Student: The target is a bacterial pyridine nucleotide-disulfide oxidoreductase: MQFTYISLDDFRIVRDGLLGDGKRSTRDRQNVPYSVFMTPPLSRVGLTEEQARASGATVQVVTLPVAAIPRARVMNDTRGVLKAVVDVNTQRIVGGSLLCVDSHEMINIVKTVMDADLPYTVLRDQIFTHPTMSESLNDLFSLIK

The starting minibinder is: GILDILEFLLKALTDILDSEDKEEELENIYQQIQQYAKDNDLSDAKKIYLYQLYNFAKGFSLDELKYLKEVIEYNIENGGDDDYFDYFDDDN

Computed backbone of the complex, before any changes:
């Protein structure tokens, strides 16, 4: 079920990119999270760095290697990188790309904060359980100056 | 199979990392994806998987692409049968 939903939604995005159709559908879906399931999975929400800059936003981009995450070390699953794009002027998260174990769950946390129109500092300062992959959002967003 | 797709993408990532113009090489790869999908009569599920990974690569800097390349290499080394796409048929 989860894989089927993600595949169908992503098919519409690919179809629109191939055919140049569905402007409203494409733009309305920029905050729809999706995952590609490999080991570890890839998950994304919002805009890429390039898309954010093309829209005229002034952004700061931060990355955190997964090897720096305590839970990933415990699980011996340290491949990957976390990436966030933040609008400097509004402090809003514009996008996130997570390549890590449990990214398909973590991306929903990022989306929830984005949908609630809250600053990235909520995730920087949130108390998470330890050791969890989700607590790495503290470290990721602490890289924003 | 998923292995063939991952090997295609590994080659594409290697070409990006070896180039000095990521944006130009990404445009070339997008056209290669269209041709690969046509030449191999890829199912919709395989096309979606391929374009999703392309979109991830497009969203990553050159330094970040090295992490994606490592993950793809890991999945190729530990991949075997093309069972991944069987999950898309399991609606029953």
């Amino acid at each position: 079920m989860q894989f089927t939903y993600i595949s169908l939604d992503d098919f519409r995005i690919v179809r629109d990119g191939l055919l140049g159709d569905g402007k409203r559908s494409t733009r309305d879906r920029q905050n729809v999270p999706y995952s590609v399931f490999m080991t570890p999975p890839l998950s994304r929400v919002g805009l890429t760095e390039e898309q954010a800059r093309a829209s005229g936003a002034t952004v700061q981009v931060v990355t955190l290697p997964v090897a720096a995450i305590p839970r990933a070390r415990v699980m011996n699953d340290t491949r990957g990188v976390l990436k966030a794009v933040v609008d400097v002027n509004t402090q809003r998260i514009v996008g996130g790309s997570l390549l890590c174990v449990d990214s398909h769950e973590m991306i929903n946390i990022v989306k929830t904060v984005m949908d609630a129109d809250l600053p990235y500092t909520v995730l920087r300062d949130q108390i998470f359980t330890h050791p969890t992959m989700s607590e790495s959002l503290n470290d990721l967003f602490s890289l924003i100056k | 199979g998923i292995l063939d797709i991952l090997e295609f993408l590994l080659k594409a990532l290697t070409d990006i990392l070896d180039s000095e113009d990521k944006e130009e090489e990404l445009e070339n790869i997008y056209q290669q994806i269209q041709q690969y999908a046509k030449d191999n009569d890829l199912s919709d599920a395989k096309k979606i998987y391929l374009y999703q990974l392309y979109n991830f690569a497009k969203g990553f800097s050159l330094d970040e692409l090295k992490y994606l390349k490592e993950v793809i290499e890991y999945n190729i080394e530990n991949g075997g049968d093309d069972d991944y796409f069987d999950y898309f048929d399991d609606d029953n």

All structures and effects on binding here are computed estimates, and none is measured.

How would you describe the impact on binding of changing the binder's glutamate 64 to tyrosine and phenylalanine 88 to valine?

Tutor: Strongly negative, most likely. Glu64, in helix 4, touches the target's Thr63 and forms a salt bridge with its Lys83, whereas tyrosine meets only target Val81. In helix 5, Val88 loses the contact Phe88 makes with target Phe3, and the pose shifts. Losing the charge pair may be costly, but the two substitutions cannot be judged separately. The starting design remains our template.

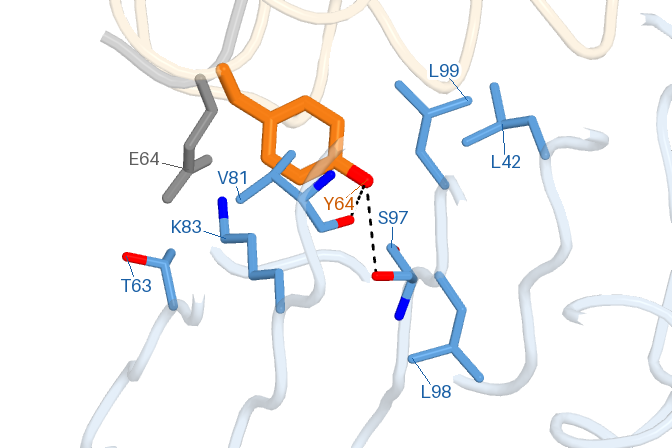
Glutamate 64 to tyrosine near target Thr63, Val81 and Lys83, with the old side chain gray, the new one orange and target residues blue. Here and below, any dashes link polar atoms that lie close in one sampled model; the description keeps to bonds found in a majority of the models.

Student: Could glutamine 34 to isoleucine, with valine 71 to leucine, weaken the interaction?

Tutor: Unlikely; it is predicted to stay similar, so the template stands. Binder position 34 has no steady contact either way. In helix 4, Val71 rests against the target's Met38, Pro40 and Leu99. Leucine keeps the last two and trades Met38 for target Arg79 and Gly80 as the pose shifts, which suggests room for a slightly larger hydrophobic side chain.

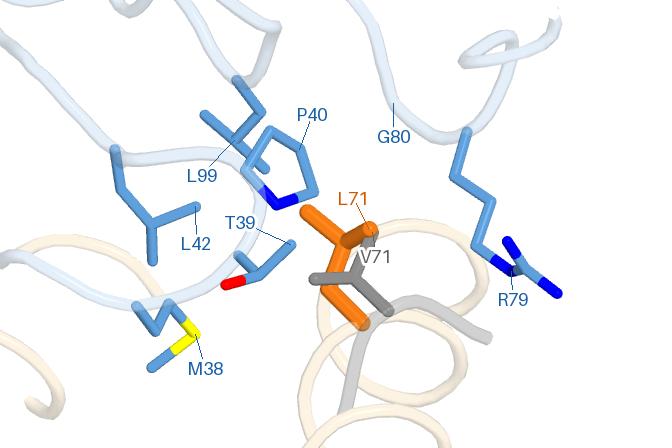
Valine 71 to leucine, among target Met38, Pro40, Arg79, Gly80 and Leu99.

Student: Is the leucine 53 to arginine variant a gain or a loss for binding, in your view?

Tutor: A predicted loss, and it is dropped. From helix 3, Leu53 reaches the target's Val36, Met38 and Leu42. Arginine retains only Val36, and in the shifted pose the binder's Tyr49 and Gln52 lose packing too, although new contacts form elsewhere. A charged group probably suits this hydrophobic patch poorly.

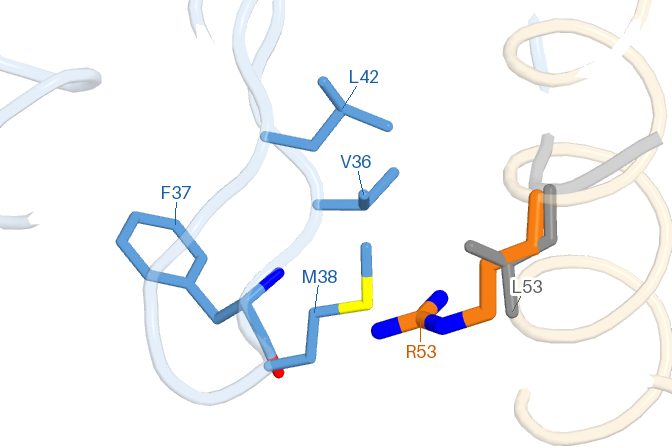
Leucine 53 to arginine, beside target Val36, Met38 and Leu42.

Student: Which better describes the phenylalanine 85 to leucine variant: a stronger binder than the template, or a weaker one?

Tutor: A stronger binder, as modelled. Neither side chain at this helix 5 position steadily touches the target, and the binder's Leu68 loses contact with target Leu42, so the contacts do not explain the gain. The Leu85 variant becomes the template.

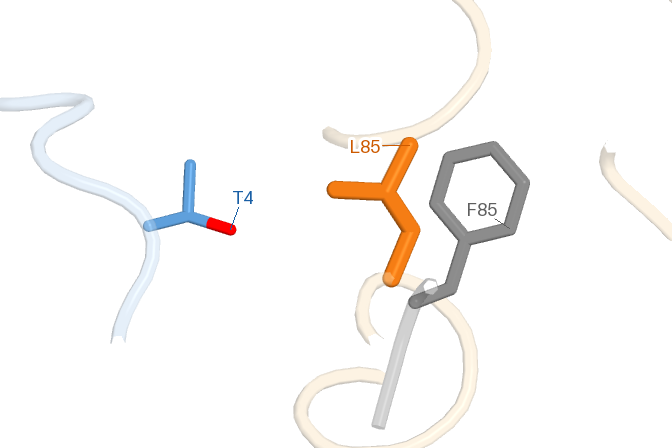
Phenylalanine 85 to leucine, shown with target Thr4.

Student: How would you describe the impact of tyrosine 74 to glutamate?

Tutor: Negative, by prediction, so Tyr74 stays. This helix 4 tyrosine lies against the target's loop residues Thr39 and Arg79. Glutamate gains a salt bridge with Arg79 but loses Thr39. The broad ring is apparently worth more than another charge pair, perhaps because the binder's Glu70 already offers that arginine a partner.

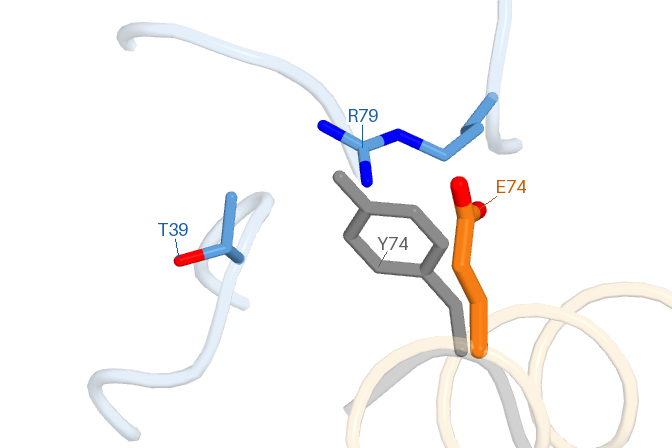
Tyrosine 74 to glutamate, beside target Thr39 and Arg79.

Student: Could leucine 53 to phenylalanine weaken the interaction?

Tutor: Unlikely; the expected binding is similar. The ring keeps target Met38 and Leu42 but gives up Val36. The pose shifts, bringing the binder's Tyr49 and Ile72 against Met38 and letting Tyr49 hydrogen-bond to the backbone of target Phe37. Given the arginine result, hydrophobic character seems to matter more here than exact shape. The template keeps leucine.

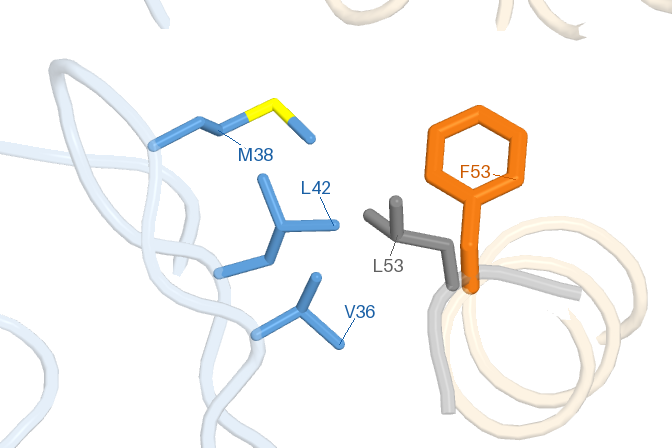
Leucine 53 to phenylalanine, with target Val36, Met38 and Leu42.

Student: Is asparagine 55 to aspartate, together with phenylalanine 56 to glycine, a gain or a loss?

Tutor: Seemingly a gain, going by the predictions. Both sit in helix 3. Asn55 touches target Leu18 and hydrogen-bonds to target Tyr34 and Arg44. Aspartate leaves Leu18, lies against Tyr34 while keeping that bond, and forms a salt bridge with Arg44. Glycine preserves the backbone hydrogen bond to Tyr34 but sheds all of Phe56's packing against target Leu42, Ser43, Arg44, Ser97 and Leu99.

The pose shifts, and binder Tyr49 gains a hydrogen bond to the backbone of target Phe37. The new charge pair may outweigh the lost packing, or removing the ring may let the helix settle differently; neither substitution is tested alone. Both join Leu85 in the template.

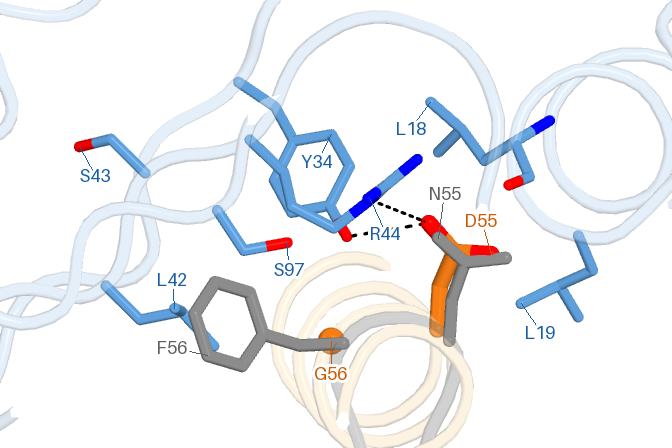
Asparagine 55 to aspartate and phenylalanine 56 to glycine, near target Tyr34, Leu42 and Arg44.

Student: Is the tyrosine 30 to phenylalanine variant a stronger binder than the template, or a weaker one?

Tutor: Neither; it is computed to bind equivalently. Tyr30, in helix 2, only grazes the target's Arg12 and Arg15. Without the hydroxyl, the ring meets target Leu18 and Leu19, a reasonable hydrophobic match that brings no clear benefit. Tyrosine stays.

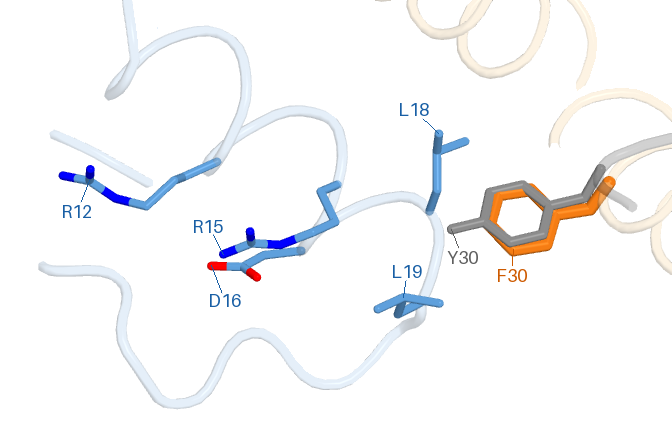
Tyrosine 30 to phenylalanine, with target Arg12, Arg15, Leu18 and Leu19.

Student: What impact does aspartate 82 to asparagine have on binding?

Tutor: A negligible one is expected. This binder loop position has no lasting contact with the target, whether charged or neutral, and the template is unchanged.

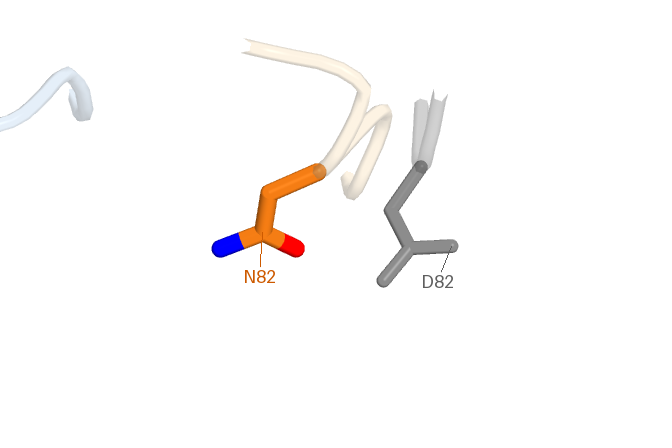
Aspartate 82 to asparagine, with no target residue close enough to draw.

Student: Could asparagine 92 to alanine weaken the interaction?

Tutor: Unlikely; the prediction stays similar. Asn92, at the binder's C-terminus, just brushes target Met1, and alanine has no steady partner. There seems little to lose, and the substitution is not adopted.

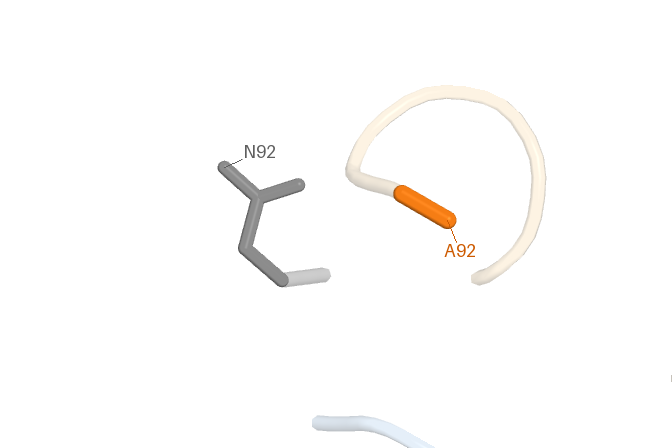
Asparagine 92 to alanine, with the old binder laid onto the new pose and no target residue near enough to show.

Student: Would you call glutamate 27 to aspartate, with aspartate 44 to glutamate, a gain or a loss?

Tutor: Seemingly neither; a predicted wash. Both preserve the negative charge and alter only length. Binder position 27, in helix 2, holds no target contact in either form, while position 44, in helix 3, loses only a faint touch on target Phe3. Neither is carried forward.

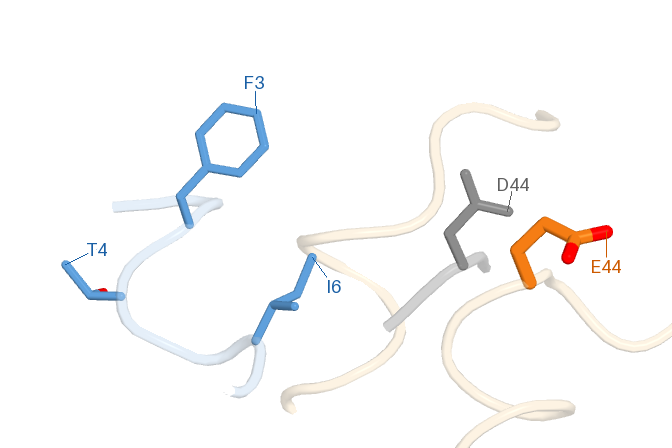
Aspartate 44 to glutamate, near target Phe3, Thr4 and Ile6.

Student: Does tyrosine 49 to phenylalanine, with asparagine 75 to aspartate, make a stronger binder or a weaker one?

Tutor: A weaker one, as modelled, so the template stands. In helix 3, Phe49 still meets target Val36 but lacks the hydroxyl that bonds to the backbone of target Phe37. In helix 4, Asp75 keeps its hydrogen bond to the backbone of target Thr39 but loses target Met38. Binder Tyr74 also leaves Thr39, though binder Leu68 and Ile72 pick up Met38. The missing bond, the new charge beside this loop, or both could be responsible.

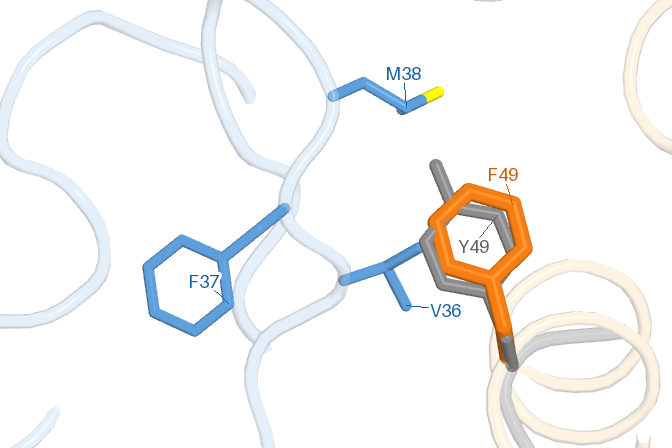
Tyrosine 49 to phenylalanine, beside target Val36, Phe37 and Met38.

Student: How would you describe the impact of aspartate 90 to alanine?

Tutor: Negligible, most likely. Asp90, in helix 5, makes only glancing contact with target Met1, and alanine makes none that persists. Its charge appears unimportant to the modelled interface, and the template stays as it is.

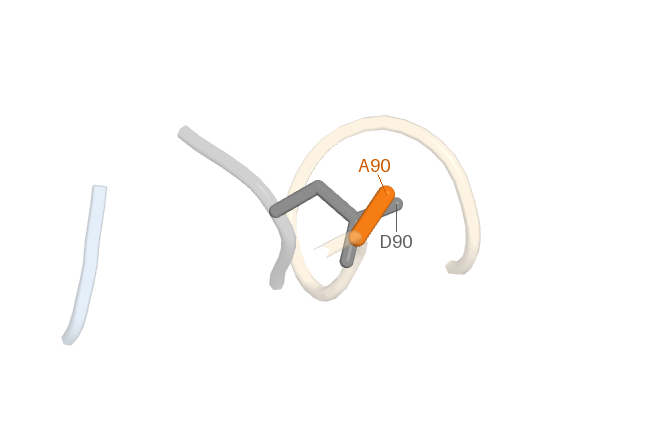
Aspartate 90 to alanine, with no target residue within drawing distance.

Student: Could tyrosine 30 to phenylalanine weaken the interaction when paired with tyrosine 36 to phenylalanine?

Tutor: Unlikely; binding is expected to stay similar, and neither is kept. Binder position 36, in helix 2, has no steady contact with or without its hydroxyl. Phe30 loses tyrosine's light touch on target Arg12 and Arg15 and this time finds no regular partner, so its earlier contact with the target's leucines looks unreliable.

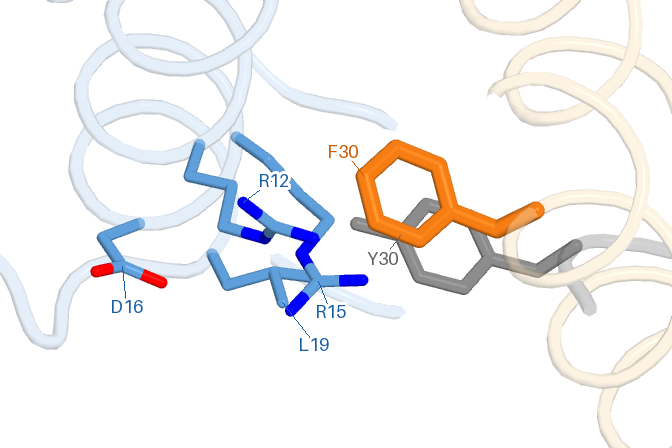
Tyrosine 30 to phenylalanine, with target Arg12, Arg15, Asp16 and Leu19.

Student: In your view, is tyrosine 84 to glutamine a gain or a loss?

Tutor: Seemingly neither, by prediction. Tyr84, in helix 5, leans on target Phe37 and hydrogen-bonds to its backbone. Glutamine loses both interactions, while the binder's Asp44 gains contact with target Phe3. That may compensate, or Tyr84 may contribute less than its contacts suggest. The template retains tyrosine.

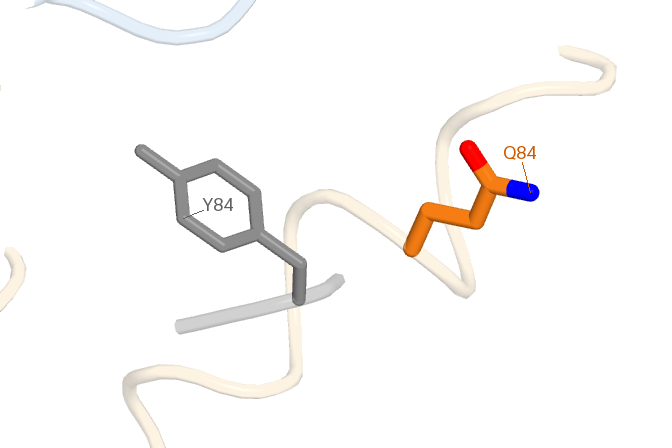
Tyrosine 84 to glutamine, with the old binder overlaid on the new pose and no target residue close enough to draw.

Student: And tyrosine 84 to phenylalanine: stronger than the template, or weaker?

Tutor: Neither; its computed binding is equivalent, so Tyr84 remains. The ring stays against target Phe37 without the hydrogen bond, and binder Gln52 gains contact with target Val14. Both variants at position 84 suggest that this bond is dispensable.

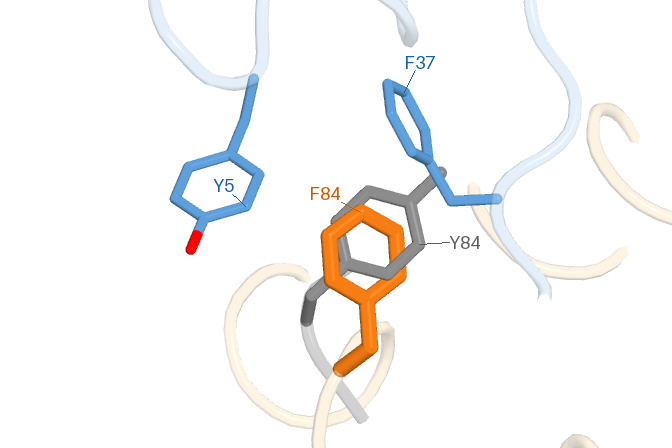
Tyrosine 84 to phenylalanine, beside target Tyr5 and Phe37.

Student: What is the impact of glutamate 23 to aspartate?

Tutor: Most likely negligible. Glu23, in helix 2, sits near the like charge of target Glu50, and the shorter aspartate has no steady contact. Withdrawing the charge brings no predicted gain, so the repulsion is probably mild. The template is unchanged.

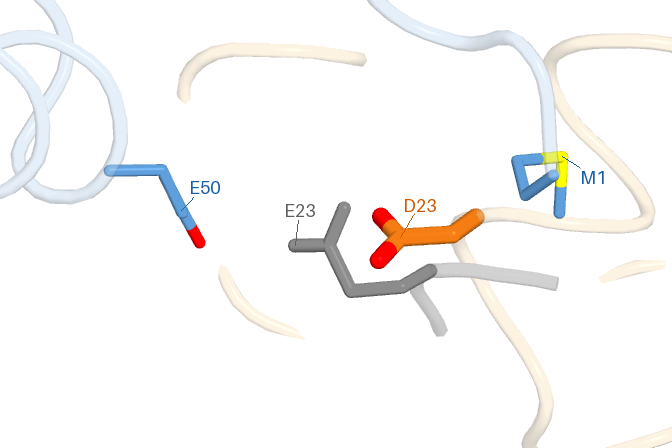
Glutamate 23 to aspartate, with target Met1 and Glu50.

Student: Could tyrosine 49 to phenylalanine, with glutamine 52 to arginine, weaken the interaction?

Tutor: Unlikely; it is predicted to stay similar, and neither is adopted. Phe49 again loses the bond to target Phe37, but touches target Met38 as well as Val36. Arg52, also in helix 3, keeps glutamine's packing and backbone hydrogen bond with target Tyr34 and adds a salt bridge to target Asp10. Gains and losses may cancel. Since Phe49 is tolerated here, Asp75 becomes a suspect in the earlier pair, though no variant isolates it.

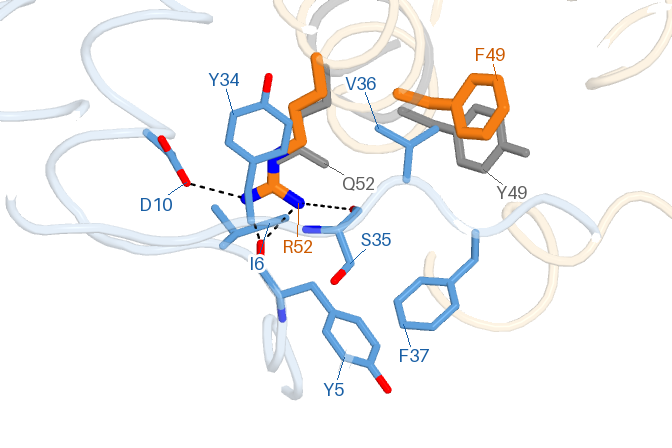
Tyrosine 49 to phenylalanine and glutamine 52 to arginine, near target Asp10, Tyr34, Val36 and Phe37.

Student: Which design is best overall?

Tutor: The template carrying phenylalanine 85 to leucine, asparagine 55 to aspartate and phenylalanine 56 to glycine. It is predicted to be far better than the start, with a confidently modelled interface.

Its sequence is: GILDILEFLLKALTDILDSEDKEEELENIYQQIQQYAKDNDLSDAKKIYLYQLYDGAKGFSLDELKYLKEVIEYNIENGGDDDYLDYFDDDN

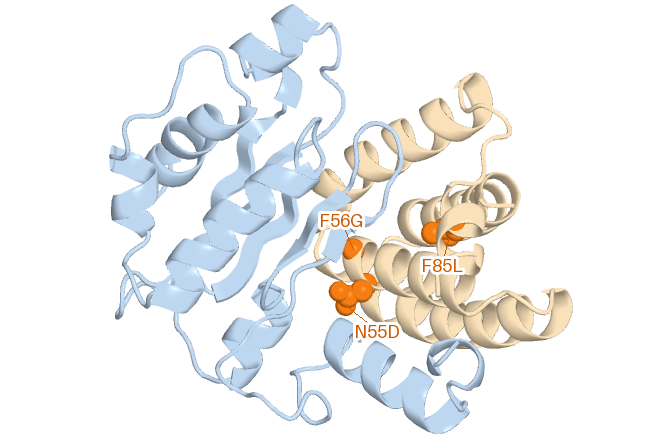
The whole final complex, with the target pale blue, the binder pale orange and the side chains that differ from the start as orange spheres.

Student: What does this target want from a binder?

Tutor: The predictions favor an interface carried by binder helices 3 and 4, with a hydrophobic center. Tyr49 and Leu53 cover target Val36, Val71 meets target Met38, Pro40 and Leu99, and Phe60, in the connecting loop, lies against target Leu42 and Val81. Phenylalanine at 53 and leucine at 71 appear tolerated, without benefit.

Around that center, the favored design sets acidic side chains against the target's basic ones: Asp55 with Arg44, Glu64 with Lys83 and Glu70 with Arg79. Asp55 is favored in company with the tiny Gly56, and Leu85 helps for reasons the contacts leave open. Binder Tyr49 and Asn75 offer hydrogen bonds to the target backbone at Phe37 and Thr39, while Tyr74 provides a ring spanning target Thr39 and Arg79.

The predictions argue against arginine at binder position 53 and glutamate at 74, despite the latter's salt bridge. They also disfavor Phe49 with Asp75 and, most strongly, Tyr64 with Val88. The substitutions tried in helix 2, at 82 and 84, and near the C-terminus matter little, so the priority is to preserve the hydrophobic center and the charge pairs and hydrogen bonds around it.